A protein surface that places carboxylates beside hydrophobic side chains poses two problems at once. A binder must compensate the charges it takes out of water, and it must fit closely against the nonpolar atoms next to them. Here an antibody Fv faces such a site, largely helical, on a family 2 glycosyl transferase from Streptococcus pneumoniae.

The target sequence, which may be only one domain of the protein, is: MSELISVVVPIYNTGKYLVECVEHILKQTYQNIEIILVDDGSTDNSGEICDAFMMQDNRVRVLHQENKGGQHKLKIWGLV

The starting Fv is: VH: EVQLQQSGPGLVKPSQTLSLTCAISGDSISSNRYRWNWIRQSPSRGLEWLGRTFYRSYWRNDYAVSVKSRITINPDTSKNQFSLQLNSVTPEDTAVYYCARGSIFIDGRKFAPYIDVWGQGTMVTVSS VL: QAVVTQPASVSGSPGQSITISCTGTSSDVGFYNAVSWYQQHPGKAPKLIIYEDKPADSGISYRFSGSKSGNTASLTISGLQAEDEANYYCSSFFKDYSFGGGTKVTVL

A model of the two together, with the target as the first chain:
């Protein structure tokens, strides 16, 4: 039985590349994964894209939080 | 089957507040899958998105810049409804007002928010 | 502010194919593909028929199809029928919805 791998993806105003990035992770040959998208207060379409992935793939979770600068990087690593 | 049923007065005097309510059946207003919109239509401006409310960790509102200073959209989870209030109306606010459910699609590299369920529409006339 | 433009009218004869264009000016359209199409008959609410290149549901006629190239999305109606006579609106999304001005389809 393969172990679950958790992939934490910090997101801030990356809507231009976000769809391709998440699709690439989901298409990995190792299938026993969860993806935790951490939307750090995006002002572009990034938050809506995160929600769309969560709605269409049950391996995807989304956390939306307020952007607070550098402190968010430490909080992201603590969510897993 | 999801249905949106609108209610509210069709005549409002200038400078007063336009107030409409949309009742949702077949869905929960608190679903994280959906966005709850108000859209209006007039001959001079066509279809115009006014704003939305939705639950994403907490209740959020997005408002169109054109009405941002005058608009409020409120969810009422106990009644499974959401409202529109538009303050200080003028005859230019005369339109058919729709409530509408928004959904999100993503497939490969495509991202498409869309409006998939519409209320019946309420003609609101702003006149003295 | 409206970001997308449509022709004011398009006409065709029964059985023909017609195409309605929806042209954006934003480079974000190419990355997000956020175009959807609505049909509105007189006195009725708009109805979603196409989002991107997919029908809204199984009740939408196979005759309706959507496509996009660059900054222009297209709605094609094949096998034009009298019931297709309506106004058609496209929309795009970037933080909010922008609707085109609408295209009146006339069946000759």
């Amino acid at each position: 039985m393969s172990e679950l791998i958790s992939v934490v993806v910090p997101i801030y105003n990356t809507g231009k590349y976000l769809v391709e990035c998440v699709e690439h992770i989901l298409k990995q040959t190792y299938q026993n994964i969860e993806i935790i998208l951490v939307d750090d207060g995006s002002t572009d379409n990034s938050g809506e894209i995160c929600d769309a992935f969560m709605m269409q793939d049950n391996r995807v979770r989304v956390l939306h939080q307020e952007n607070k600068g550098g402190q968010h990087k430490l909080k992201i690593w603590g969510l897993v | 089957e999801v249905q949106l049923q609108q209610s509210g007065p069709g005549l409002v005097k200038p400078s007063q507040t336009l107030s409409l309510t949309c009742a949702i059946s077949g869905d929960s207003i608190s679903s994280n899958r959906y966005r709850w919109n108000w859209i209006r239509q007039s001959p001079s401006r066509g279809l115009e998105w006014l704003g939305r409310t939705f639950y994403r960790s907490y209740w959020r509102n997005d408002y169109a810049v054109s009405v941002k200073s005058r608009i409020t959209i409120n969810p009422d989870t106990s009644k499974n409804q959401f409202s529109l209030q538009l303050n200080s109306v003028t005859p230019e606010d005369t339109a058919v007002y729709y409530c509408a459910r928004g959904s999100i699609f993503i497939d490969g590299r495509k991202f498409a928010p869309y409006i998939d369920v519409w209320g019946q529409g309420t003609m609101v006339t702003v006149s003295s | 502010q409206a970001v997308v433009t449509q022709p004011a009218s398009v006409s065709g004869s029964p059985g023909q194919s017609i195409t309605i264009s929806c042209t954006g000016t934003s480079s974000d359209v190419g990355f997000y593909n956020a175009v959807s199409w609505y049909q509105q008959h007189p006195g009725k609410a708009p109805k979603l028929i196409i989002y991107e290149d997919k029908p809204a549901d199984s009740g939408i006629s196979y005759r309706f199809s959507g496509s996009k190239s660059g900054n222009t999305a297209s709605l094609t109606i094949s096998g034009l029928q009298a019931e297709d006579e309506a106004n058609y609106y496209c929309s795009s999304f970037f933080k909010d919805y922008s609707f085109g001005g609408g295209t009146k389809v006339t069946v000759l």

All structures and binding effects described here are computed predictions, and none is an experimental result. Heavy- and light-chain residues carry the prefixes H: and L:, while target residues have none. Numbering runs sequentially along each chain, without an antibody numbering scheme.

At the start, H:R35, H:R52 and H:R56 face the acidic pair E48 and D51. H:I104, H:I106 and H:F111 of CDR-H3 gather around A52, and the light chain lies near K16 and N45. Each variant is built on and compared with the baseline, the best design so far.

## Variant 1: L:G30→E and L:K95→G

L:G30 in CDR-L1 has no steady target contact. L:K95 in CDR-L3 hydrogen-bonds to the backbone of T43 and makes a backbone hydrogen bond with N45. With both replacements, predicted affinity rises. The glutamate finds no partner and the glycine only grazes N45, but H:I104 gains packing on D51. The Fv may settle slightly differently, although neither replacement can be credited alone. Both enter the baseline.

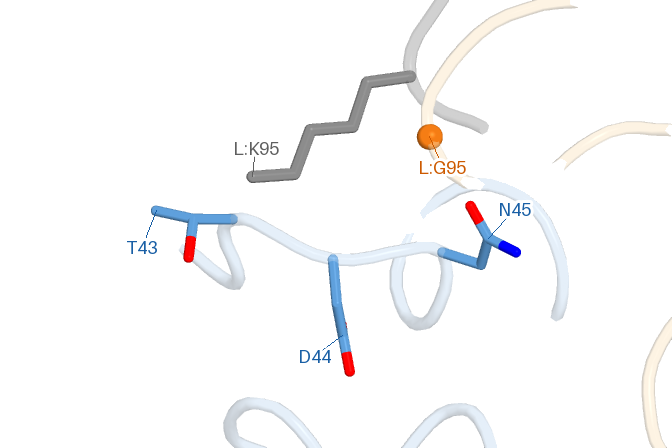
L:K95→G beside T43, D44 and N45, with the old side chain gray, the new residue orange and target residues blue. Here and below, any dashes link polar atoms that lie close in one sampled model; the text counts only contacts that most of the models share.

## Variant 2: H:R52→H

H:R52 in CDR-H2 forms a salt bridge with E48. Histidine is predicted to be severely damaging, and no reliable binding arrangement emerges. Shorter than arginine and mostly uncharged at neutral pH, it probably cannot sustain the ion pair.

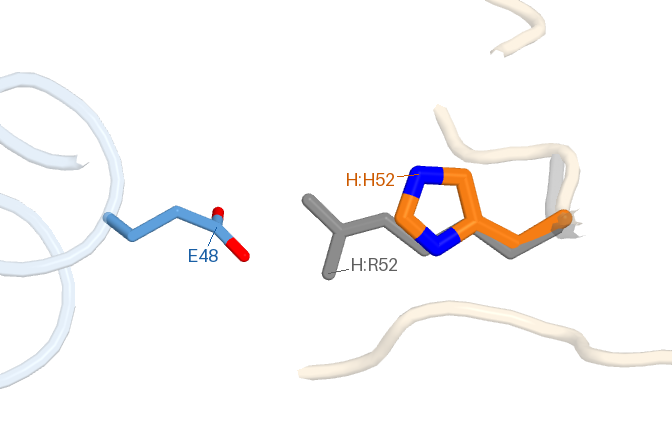
H:R52→H near E48, with the variant superimposed on the earlier pose.

## Variant 3: H:I104→R

H:I104 rests against D51, A52 and M55. The modelled interaction gets weaker with arginine. The new side chain forms salt bridges with E48 and D51, but the Fv shifts. CDR-H2 gains contacts with D39 and H64, while H:I106 loses its F53 packing and Q56 hydrogen bond, and H:F111 leaves N45. The added ion pairs apparently do not repay the disturbance to CDR-H3.

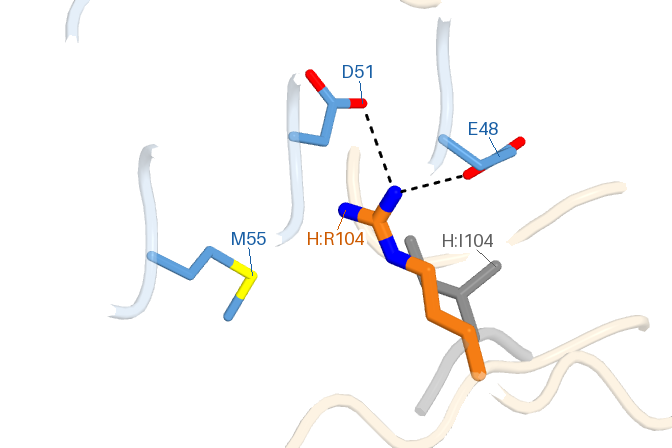
H:I104→R with E48, D51 and M55, the old binder overlaid on the new pose.

## Variant 4: H:G108→L

H:G108 in CDR-H3 lies at the edge of contact with V19 and E23. Leucine is predicted to destabilize the complex. It packs against F53 and Q56 in a shifted pose that adds CDR-H2 contacts but pulls H:I104 off D51, A52 and M55. The extra bulk seems to gain its own packing at a neighbour's expense.

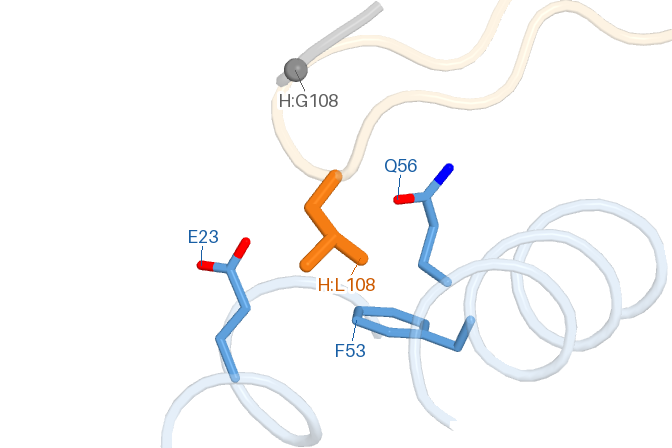
H:G108→L with E23, F53 and Q56, the old binder overlaid on the new pose.

## Variant 5: H:R109→G

H:R109 in CDR-H3 pairs with E20 in the starting design, but in the baseline it merely brushes V19. Removing its side chain is predicted to be advantageous, and the replacement is carried forward. Glycine makes only marginal contact with V19 and E23, which does not explain the gain. Its backbone freedom may help the loop settle.

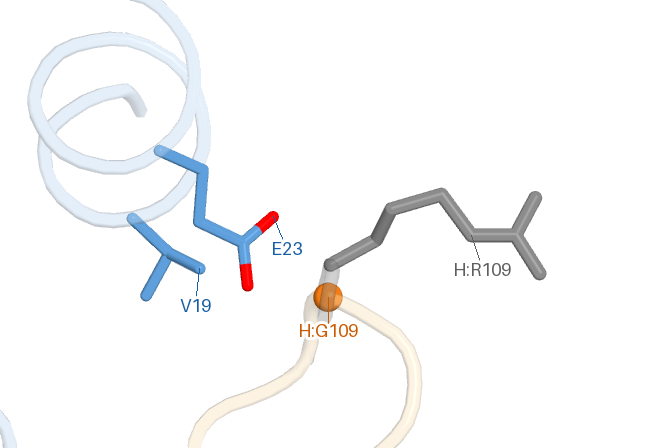
H:R109→G beside V19 and E23.

## Variant 6: H:R52→N

This replacement exchanges the arginine paired with E48 for a short, neutral amide. Predicted affinity falls sharply. Asparagine has no lasting target contact, H:R56 loses its E48 salt bridge and H64 packing, and H:I104 leaves A52. The arginine therefore seems to help hold other parts of the interface in register.

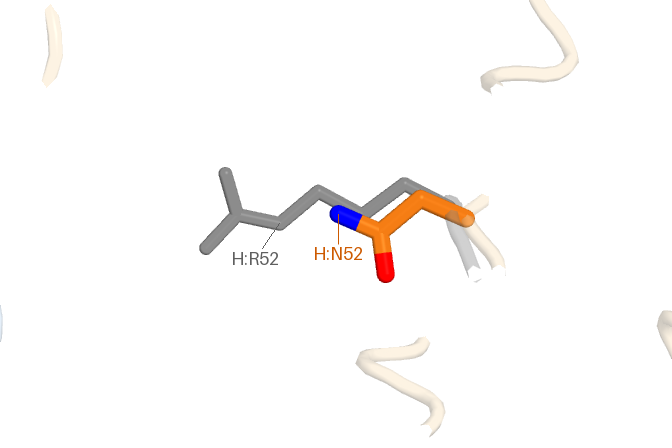
H:R52→N, with the old binder superimposed on the new pose.

## Variant 7: H:I106→Q and L:Y32→W

H:I106 sits against V19, A52 and F53 and makes a backbone hydrogen bond with Q56. L:Y32 in CDR-L1 covers G15 and K16. Together the replacements make the modelled interaction much weaker. Neither new residue keeps a steady hold on the target. A polar amide is plausibly a poor match for the hydrophobic patch, but the larger tryptophan ring could also be responsible.

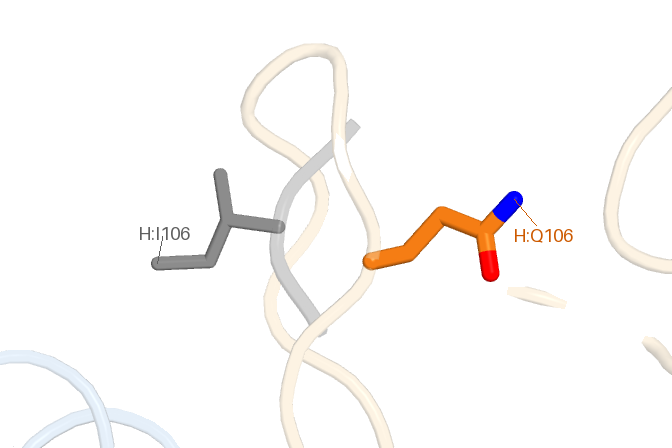
H:I106→Q, with the old binder superimposed on the new pose.

## Variant 8: H:R52→Q and H:I106→L

Here the arginine that pairs with E48 changes along with the isoleucine covering V19, A52 and F53. The combination is predicted to destabilize the complex greatly, and the Fv cannot be placed with confidence. Variants 2 and 6 suggest that losing the arginine is enough to account for this, so the effect of leucine remains unknown.

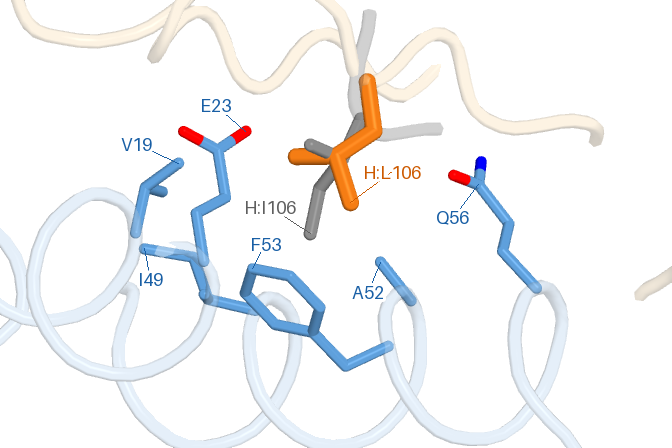
H:I106→L with V19, E23, I49, A52, F53 and Q56.

## Variant 9: H:I104→K

Lysine puts a flexible, positively charged chain where isoleucine meets D51, A52 and M55. A large fall in predicted affinity follows, with no dependable pose from which to read contacts. Taken with variant 3, this suggests that the position needs nonpolar packing more than a charge, despite the acids nearby.

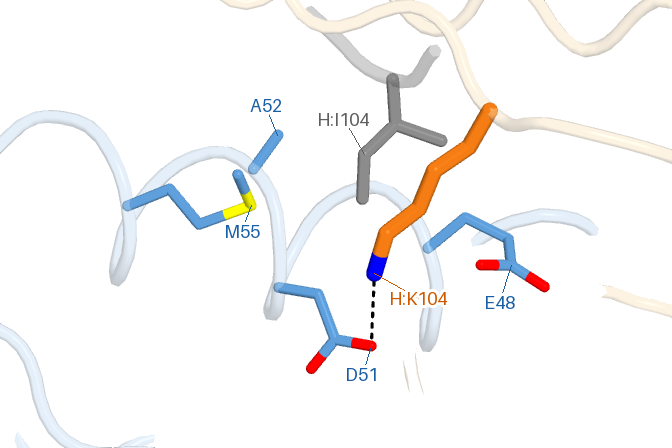
H:I104→K with E48, D51, A52 and M55.

## Variant 10: L:F94→L

The ring of L:F94 in CDR-L3 leans on D44. Leucine is predicted to be tolerated, although it only skims N45. The ring's contact probably contributes little. With no clear gain, the baseline keeps phenylalanine.

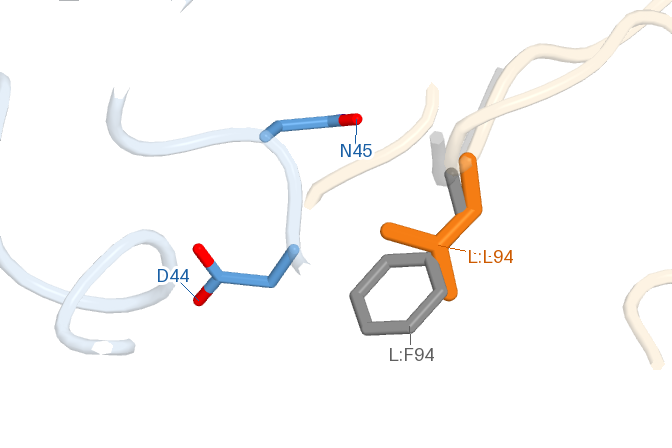
L:F94→L beside D44 and N45.

## Variant 11: H:R52→I

A branched hydrocarbon now takes the place of the arginine that reaches E48. The modelled interaction gets far weaker. Isoleucine makes no stable contact, the Fv moves, H:R56 loses its salt bridge with E48, and H:N32 and H:R33 come away from M55. Hydrophobic bulk appears no more able than a neutral polar group to stand in for a long cation.

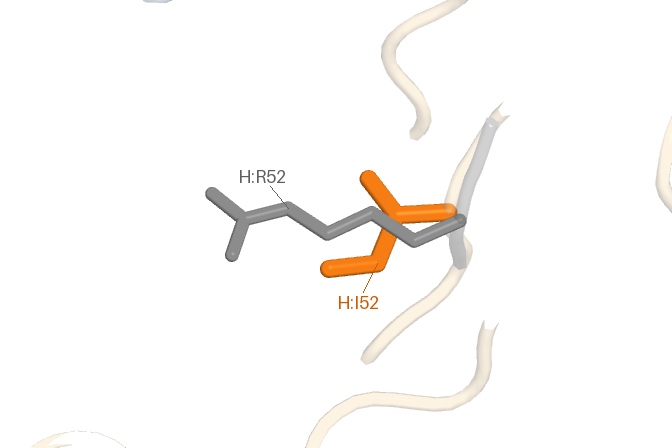
H:R52→I, with the old binder superimposed on the new pose.

## Variant 12: H:F111→L and L:F31→L

H:F111 spans N45, E48, I49 and A52, while L:F31 in CDR-L1 touches K16. Exchanging both rings for leucine is predicted to be damaging. H:L111 keeps the other contacts but no longer reaches A52, and L:L31 disengages. H:I104 gains E48 as H:F105 loses Q56. Reduced surface coverage is a likely cause, though it cannot be assigned to one replacement.

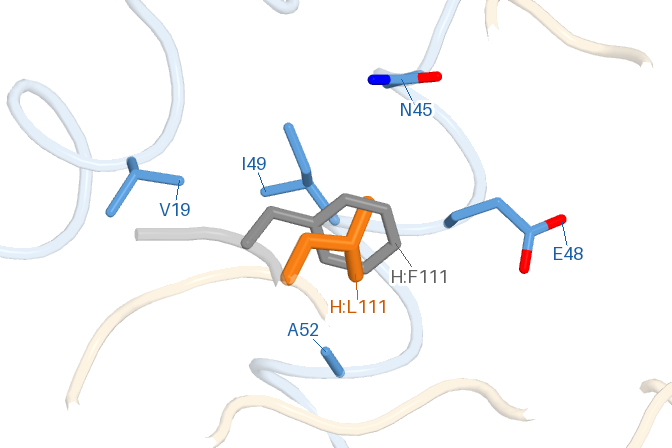
H:F111→L with V19, N45, E48, I49 and A52.

## Variant 13: L:G95→R

In the current baseline, L:G95 makes a backbone hydrogen bond with N45. Arginine leaves predicted affinity about the same and is not adopted. It has no persistent target contact, which suggests that the hydrogen bond is dispensable and that a long side chain can remain in solvent here.

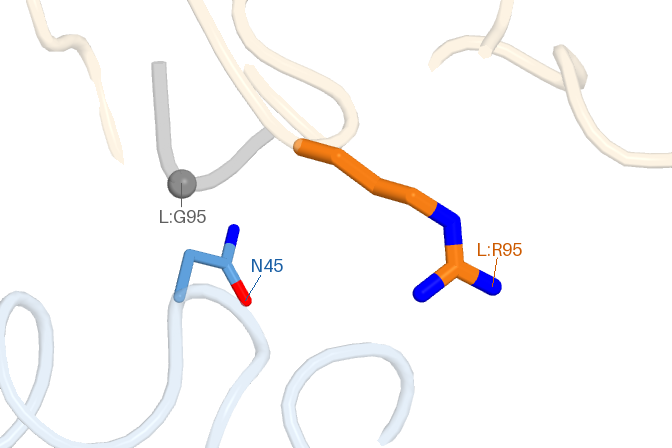
L:G95→R beside N45.

## Variant 14: H:P113→I

H:P113 in CDR-H3 has no regular contact with the target. Isoleucine is predicted to stabilize the complex, and it joins the baseline. It packs against E48, while H:Y58 gains contact with H64 and H:N32 loses M55. The benefit may come from closer packing around a glutamate already paired with arginines, or from releasing proline's backbone constraint.

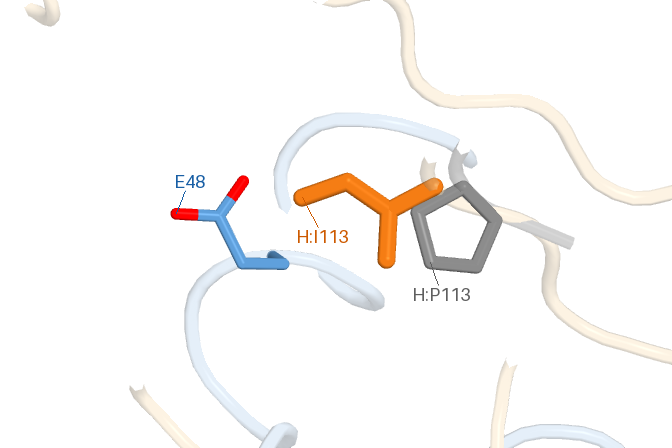
H:P113→I beside E48.

## Variant 15: H:R35→K and H:I104→S

H:R35 in CDR-H1 forms salt bridges with E48 and D51, and H:I104 covers D51, A52 and M55. Predicted affinity falls when both are replaced. Lysine preserves the salt bridges and serine hydrogen-bonds to E48, but the isoleucine's packing is gone and H:R56 loses E48 and H64. The lost nonpolar surface would fit the earlier results at H:I104, although lysine may share the cost.

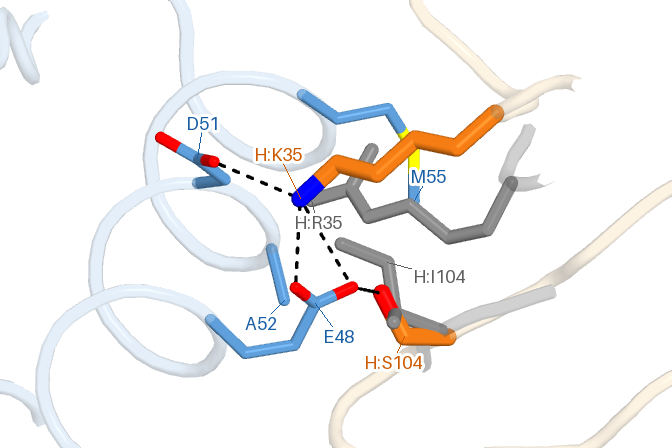
H:I104→S and H:R35→K with E48, D51, A52 and M55.

## Variant 16: H:I104→F and L:D53→E

An aromatic ring replaces the isoleucine over D51, A52 and M55, and a longer acid replaces L:D53, a CDR-L2 residue without steady target contact. The modelled interaction is essentially unchanged, so the baseline stands. Phenylalanine covers the same residues and the glutamate stays unengaged, while H:F105 loses Q56 and H:F111 loses A52. The ring seems to do much the same job as isoleucine.

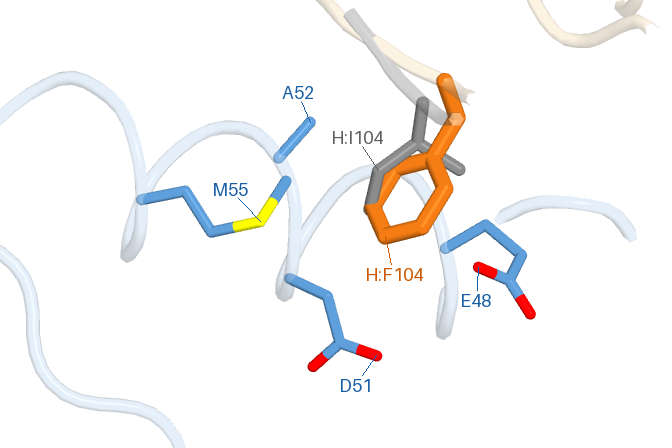
H:I104→F with E48, D51, A52 and M55.

## Variant 17: H:I104→F

The same replacement at the D51, A52 and M55 contact is now made alone. It is predicted to be tolerated, without enough benefit to be retained. The ring also reaches E48, but H:Y58 leaves H64 and H:F105 leaves Q56. The position apparently accepts a larger hydrophobic group, with gains and losses roughly cancelling.

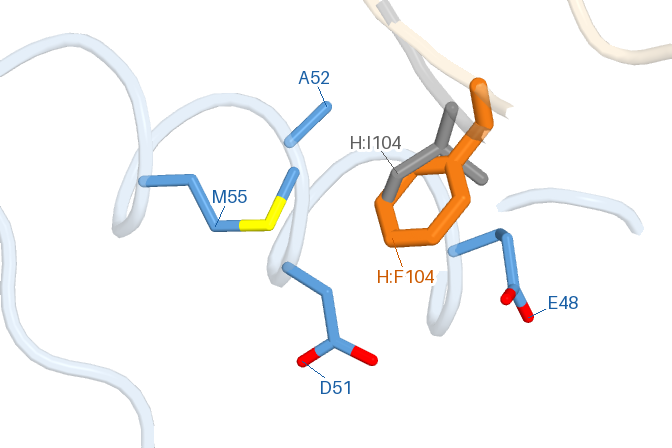
The single replacement H:I104→F beside E48, D51, A52 and M55.

## Variant 18: H:Y55→R and L:F93→Y

H:Y55 in CDR-H2 has no consistent target partner. L:F93 in CDR-L3 lies against N45 and E48 and makes a backbone hydrogen bond with N45. Predicted affinity holds about level, and neither replacement is kept. The arginine finds no partner, while tyrosine retains the packing without the hydrogen bond, and H:Y58 loses H64. Keeping an aromatic ring may be sufficient at L:F93.

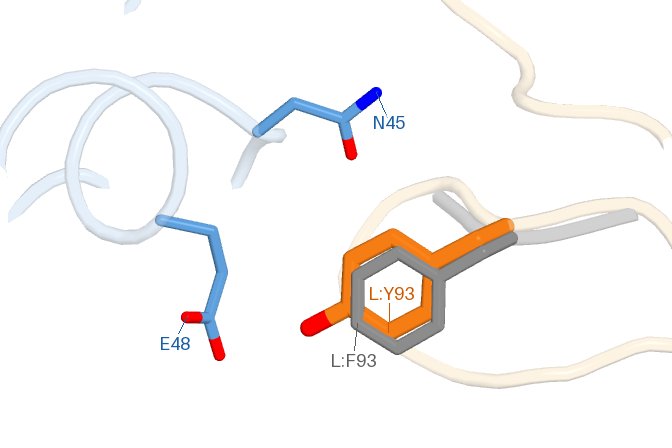
L:F93→Y beside N45 and E48.

## What the target asks of a binder

The best design is variant 14, which carries L:G30→E, L:K95→G, H:R109→G and H:P113→I. Its modelled interaction is much stronger than that of the starting Fv, although the interface is predicted with only moderate confidence.

Its sequence is: VH: EVQLQQSGPGLVKPSQTLSLTCAISGDSISSNRYRWNWIRQSPSRGLEWLGRTFYRSYWRNDYAVSVKSRITINPDTSKNQFSLQLNSVTPEDTAVYYCARGSIFIDGGKFAIYIDVWGQGTMVTVSS VL: QAVVTQPASVSGSPGQSITISCTGTSSDVEFYNAVSWYQQHPGKAPKLIIYEDKPADSGISYRFSGSKSGNTASLTISGLQAEDEANYYCSSFFGDYSFGGGTKVTVL

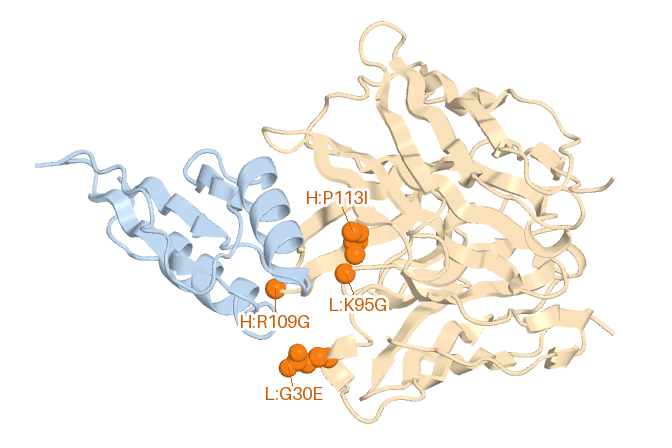
The whole complex, with the target pale blue, the binder pale orange and side chains that differ from the start as orange spheres.

The predictions favor long, positively charged side chains around E48 and D51, supplied by H:R35, H:R52 and H:R56. The evidence is strongest for H:R52, since every variant lacking it suffers a large predicted loss. The case for H:R35 and H:R56 rests mainly on their contacts.

Beside these charges, the predictions favor hydrophobic packing from CDR-H3: isoleucine or phenylalanine at heavy-chain position 104, and isoleucine at 113 against E48. H:I106 over V19, A52 and F53 and the aromatic H:F111 along the helix also appear worth keeping, although both are changed only in paired replacements. Glycine is favored over leucine at heavy-chain position 108 and over arginine at 109. CDR-L3, near D44 and N45, is more permissive.

The changes to avoid, on these predictions, are removing H:R52, putting a positive charge in place of H:I104, and adding bulk that displaces CDR-H3. A new salt bridge or hydrophobic contact has to be weighed against the existing contacts it disturbs.